Tuning a minibinder against a DUF1858 domain-containing protein

The target was a DUF1858 domain-containing protein from Carnobacteriaceae, possibly a single domain of the full protein.

Target sequence: MKEISLNDTVYDTVSKHPEVREVIVGLGFSPLRDDKMLQTAGRMMTLGKAAKQFGISYETIVTTMQNNGFQVKEKHL

Starting design, an 87-residue minibinder: MSAEERRALNRVRDTILKIKMLLIDLVEQIARLIRVIFVRGGGSPEDQREIAEVLRNIAAAIALIKEYPPELQRQIREYRRVRRASS

All structures and outcomes described here came from computational prediction, and none was measured in an experiment.

The starting design met the target with two helices. On helix 1, binder M21 lay among target P31, L32, M37, A41, M45 and F54. Binder L17 rested against target P31 and F54, and binder L22 and I24 against target M37 and Q53, respectively. Binder D25 touched target A41 and M44, sharing the latter with binder Q29. Among the polar contacts, binder D14 formed a hydrogen bond with target S30, while binder K18 and E28 formed salt bridges with target D34 and K49. On helix 2, binder L64 leaned on target K36 and T40, and binder Y68 hydrogen-bonded to target D34 while lying against target M37.

Each round mutated the parent, meaning the best design up to that point.

Round 1. L17R/E28M was predicted to impair binding severely. Leucine 17 had fitted against target P31 and F54, but arginine only grazed these and target G28 and S30. Farther along helix 1, methionine 28 exchanged the salt bridge with target K49 for contact with target M44. Placing a charge beside a nonpolar patch and removing a charge pair could both have been costly, and the round did not separate them.

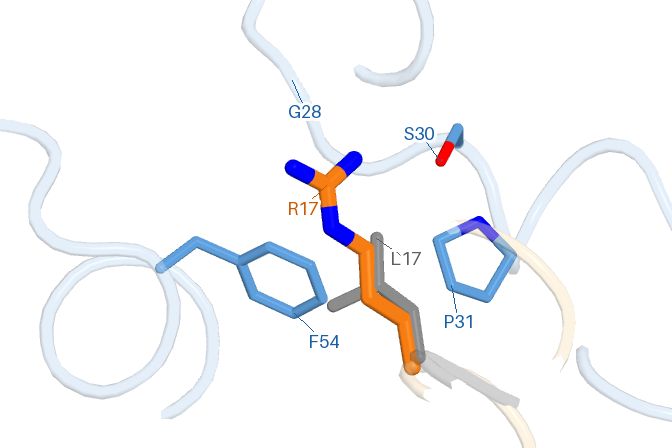
Binder L17R beside target G28, S30, P31 and F54, with the old side chain in gray, the new one in orange and target residues in blue. The close-ups each come from a single predicted structure, whose polar contacts are dashed; the discussion ignores those that don't recur across predictions.

Round 2. The predicted effect of I24K/Y68E was negative. Lysine 24 still lay against target Q53, but glutamate 68 kept neither the tyrosine's hydrogen bond to target D34 nor its contact with target M37. Elsewhere, binder N57 reached target M44 and binder L17 lost target F54. An acid is a poor partner for an aspartate, which makes Y68E a plausible cause, although I24K may have contributed.

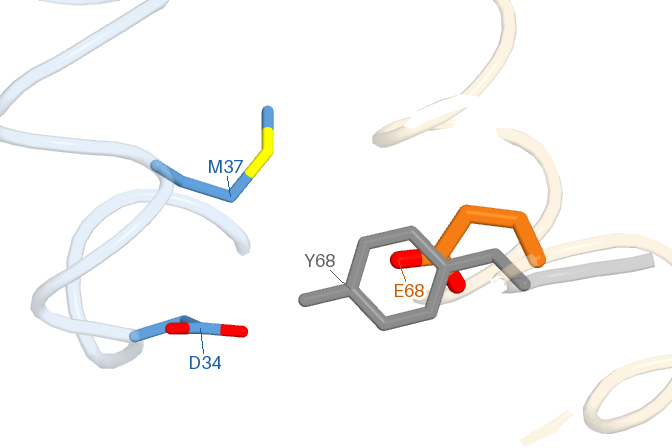
Binder Y68E with target D34 and M37.

Round 3. A60E, on helix 2, was computed to be unfavorable. Like the alanine, the glutamate only brushed target T40, and binder D25 lost its contact with target M44. The mutation may have brought a charge to the edge of the interface without finding it a partner.

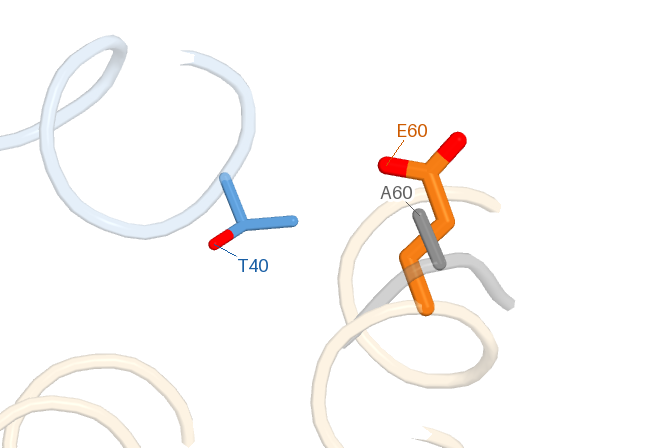
Binder A60E next to target T40.

Round 4. The M21K variant was expected to be a far weaker binder. Methionine had touched six nonpolar target residues, whereas the lysine variant could not be placed reliably on the target. Lysine is similarly long and flexible, but burying its charged tip means stripping away water, probably with little compensation in this hydrophobic site.

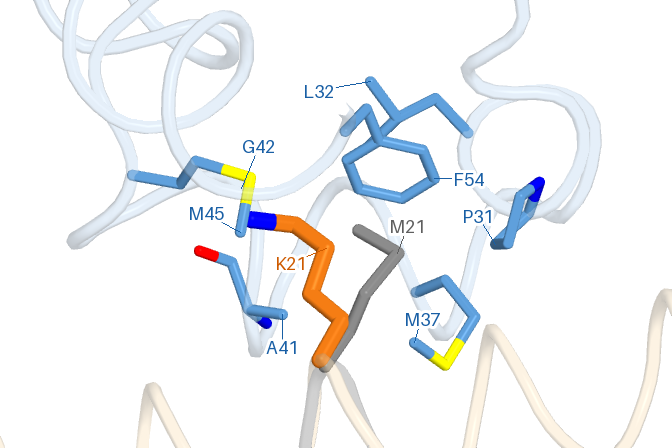
Binder M21K laid onto the parent's pose, among target P31, L32, M37, A41, G42, M45 and F54.

Round 5. M21Y/L22W had a strongly negative predicted effect. In the parent, methionine 21 had occupied the hydrophobic site and leucine 22 had rested on target M37. With both replaced, no dependable binding arrangement emerged. The large, rigid rings may have kept helix 1 from seating, but neither could be blamed individually.

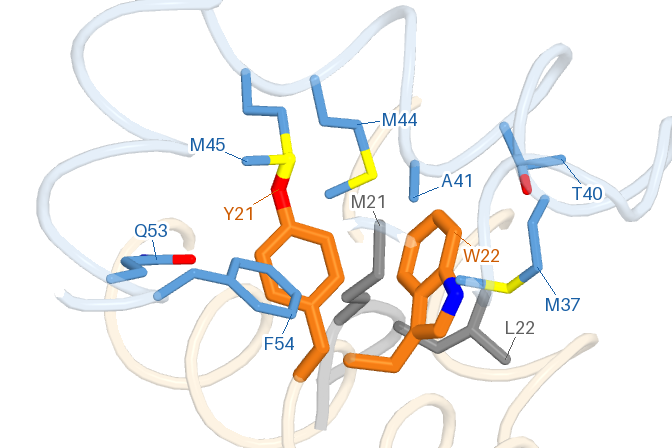
Binder M21Y/L22W with target M37, T40, A41, M44, M45, Q53 and F54.

Round 6. L64M was predicted to impair binding. The methionine on helix 2 retained leucine's contacts with target K36 and T40 and added target M37, so the contacts did not explain the result. Touching more of the target was not enough to make a better design.

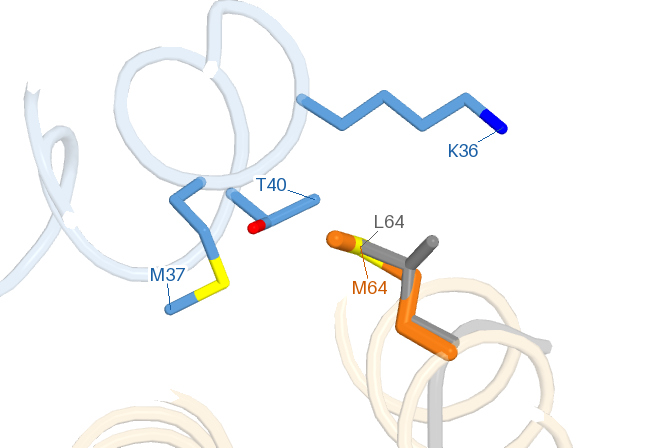
Binder L64M beside target K36, M37 and T40.

Round 7. D14V was predicted to improve binding, and this variant replaced the starting design as the parent. Aspartate 14, on helix 1, had hydrogen-bonded to target S30, while valine made only glancing contact with target S30 and P31. A hydrogen bond can be worth little when water competes for it, and a small nonpolar side chain may have suited the proline's surroundings better than a charge.

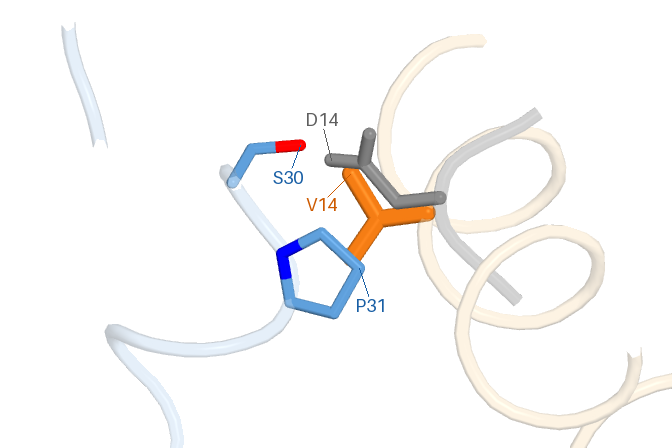
Binder D14V with target S30 and P31.

Round 8. E67R was computed to be highly unfavorable. In the new parent, glutamate 67 on helix 2 formed a salt bridge with target K36. Arginine put a positive charge near that same lysine, so the likely explanation was that an attraction had become a repulsion.

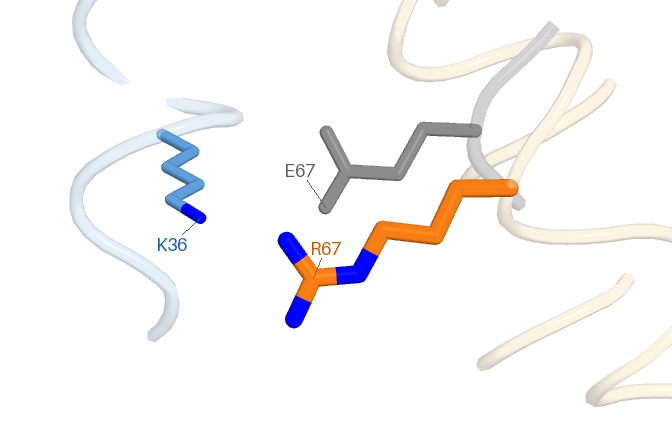
Binder E67R next to target K36.

Round 9. A60E/A61I was expected to give a stronger binder, and both mutations joined D14V in the parent. The two alanines had scarcely reached target T40 and M44. Now glutamate 60 formed a salt bridge with target R43, and isoleucine 61 settled against target M44. A60E alone had been unfavorable in round 3, so the isoleucine may have helped position the glutamate. However, A61I was never tried alone, and the parent had also changed since then.

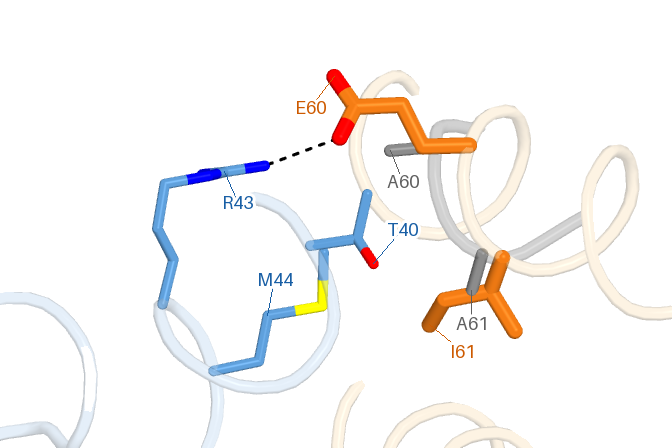
Binder A60E/A61I with target T40, R43 and M44.

Round 10. For L17M/I61R, the predicted effect was strongly negative. Methionine 17 preserved the contacts with target P31 and F54. Arginine 61 left target M44 to lie against target T40 and hydrogen-bond to its backbone. Binder E60 also met target T40 and lost its salt bridge to target R43, while binder N57 and Y68 lost target M44 and M37, respectively. This disruption along helix 2 suggested I61R as the cause, though this round alone could not establish it.

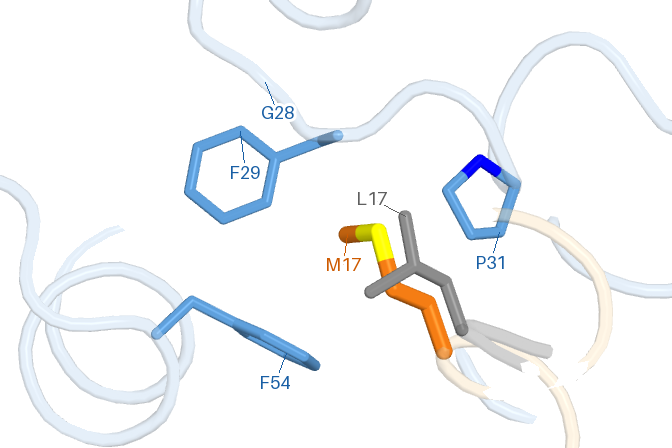
Binder L17M among target G28, F29, P31 and F54.

Round 11. E28V/I61F was predicted to weaken binding greatly. Valine 28 gave up the salt bridge to target K49 and found no lasting contact in its place. Phenylalanine 61 kept target M44 and added target T40. As in round 1, losing binder E28 accompanied a large setback, but a poor fit of the aromatic ring could also have been responsible.

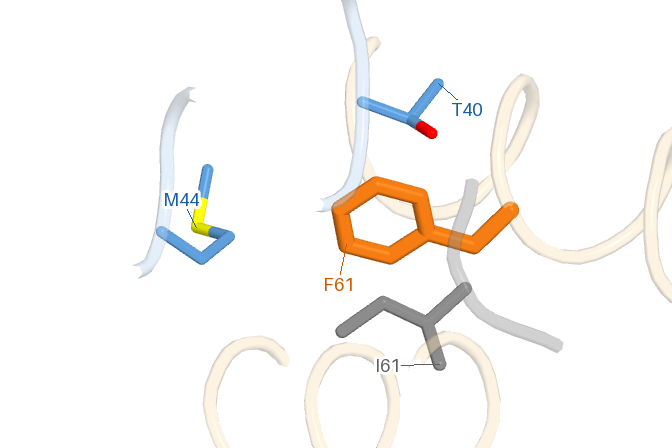
Binder I61F with target T40 and M44.

Round 12. N57Q was computed to be very unfavorable. Glutamine lay against target M44 as asparagine had, but binder E60 lost its salt bridge to target R43, and binder M21 lost target L32. Lengthening the amide side chain by one carbon may have disturbed the neighboring polar contacts of helix 2.

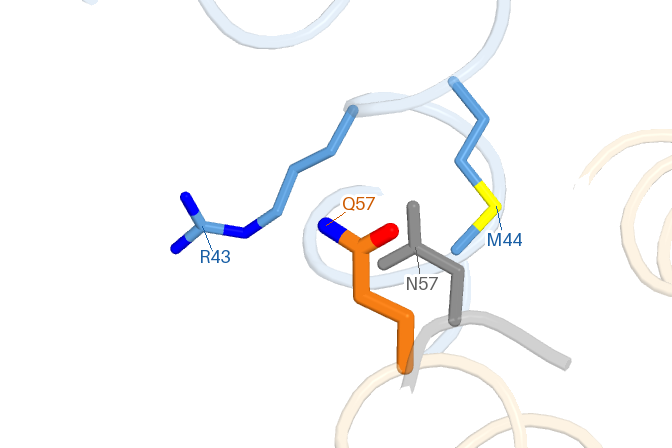
Binder N57Q beside target R43 and M44.

Round 13. With L17V, the design was expected to be a weaker binder. Valine still touched target P31 and F54, while binder M21 again lost target L32. Being shorter than leucine and branched close to the backbone, valine may have covered this patch less well or been less comfortable at this point in the helix.

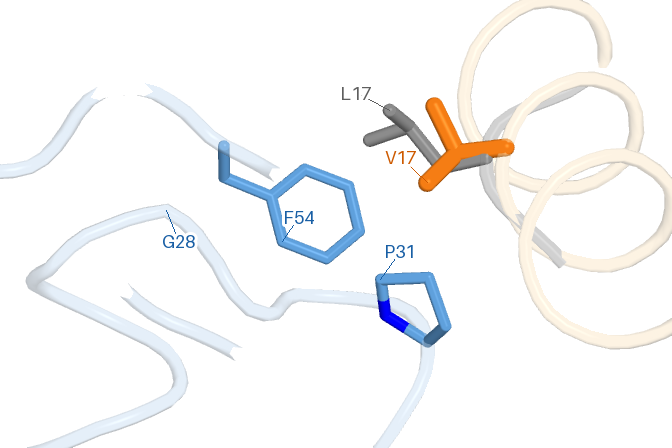
Binder L17V with target G28, P31 and F54.

Round 14. L17M alone left predicted binding essentially unchanged, and the parent was retained. Methionine covered target P31 and F54 as leucine had, consistent with a preference for a nonpolar side chain of sufficient reach. Binder M21 lost target L32 here too, so that loss by itself probably did not explain rounds 12 and 13. The result also pointed to I61R as the damaging mutation in round 10.

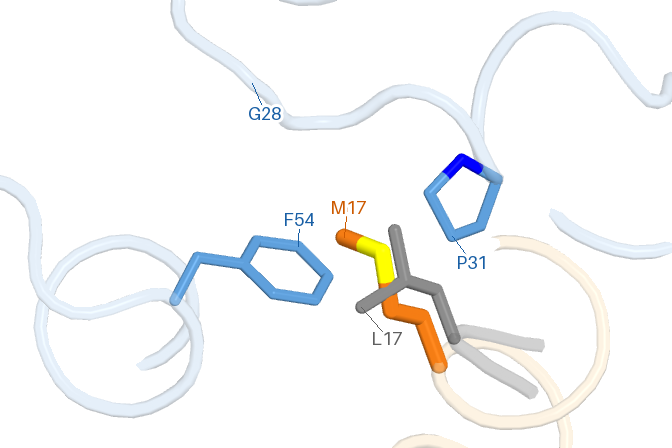
Binder L17M beside target G28, P31 and F54.

Round 15. The predicted effect of D25V was positive, and the mutation was carried into the parent. Aspartate 25 had sat against target A41 and M44, neither of which offers a side chain to pair with a charge. Valine kept both contacts and added target M45, probably giving helix 1 a better chemical match to this hydrophobic surface.

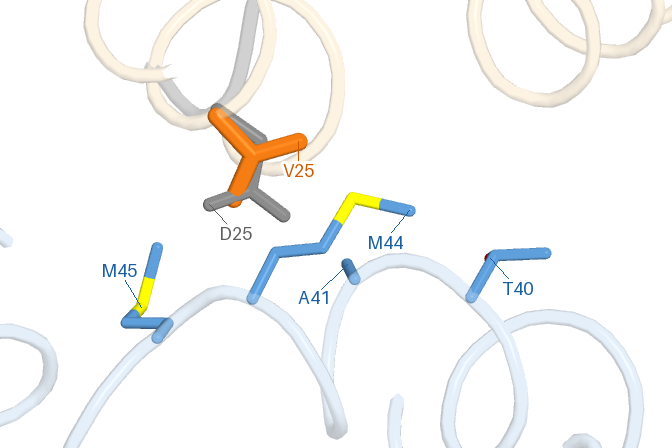
Binder D25V among target T40, A41, M44 and M45.

Round 16. K20Q/M21P was predicted to impair binding sharply. Lysine 20 had only skimmed target Q53, and glutamine made no consistent contact. Proline 21 retained target M37 but lost target P31, L32, A41 and F54. Proline is short and disrupts a helix's backbone hydrogen bonding, making it the likelier cause, although the mutations were not tested separately.

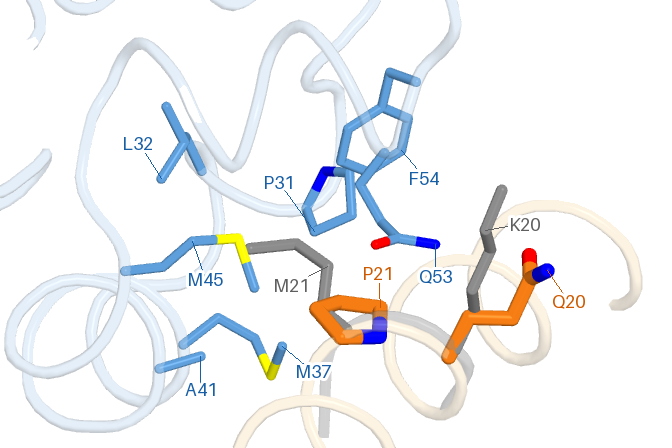
Binder K20Q/M21P with target P31, L32, M37, A41, M45, Q53 and F54.

The best design overall was D14V/D25V/A60E/A61I, from round 15. It was expected to be a far stronger binder than the starting design, and its interface was predicted with confidence.

Final sequence: MSAEERRALNRVRVTILKIKMLLIVLVEQIARLIRVIFVRGGGSPEDQREIAEVLRNIAEIIALIKEYPPELQRQIREYRRVRRASS

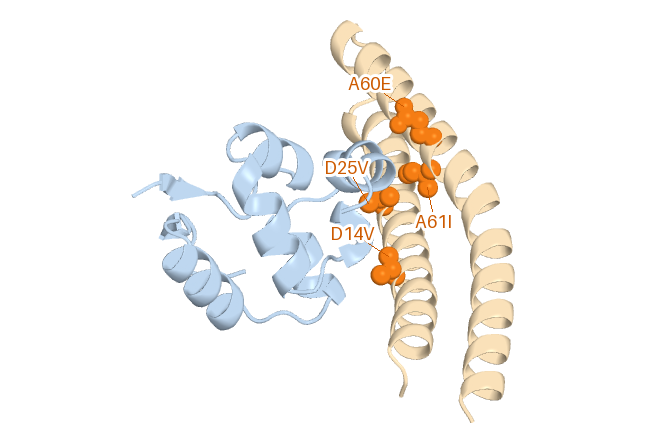
The final complex, with the target in pale blue, the binder in pale orange and the side chains changed by D14V/D25V/A60E/A61I as orange spheres.

For this target, the predictions favored a hydrophobic center built around binder M21, whose flexible side chain lay among target P31, L32, M37, A41 and F54. Beside it, binder position 17 did better with leucine or methionine than with valine. Valine was preferred to aspartate at binder position 14, next to target S30, and at binder position 25, against target A41, M44 and M45. On helix 2, the favored residues were leucine 64 against target T40 and isoleucine 61, introduced together with glutamate 60, against target M44.

Around that center, the predictions favored complementary polar groups. Binder E28, E60 and E67 paired with target K49, R43 and K36, respectively, and binder N57 also hydrogen-bonded to target R43. Target D34 was met by binder Y68 and K18, the latter never varied.

The predictions argued against a charge at binder position 21, a positive charge at 61 or 67, a longer amide at 57 and methionine at 64. With less certainty, because these changes came in pairs, they also discouraged arginine at binder position 17, bulky rings at 21 and 22, proline at 21, and giving up binder E28 or Y68.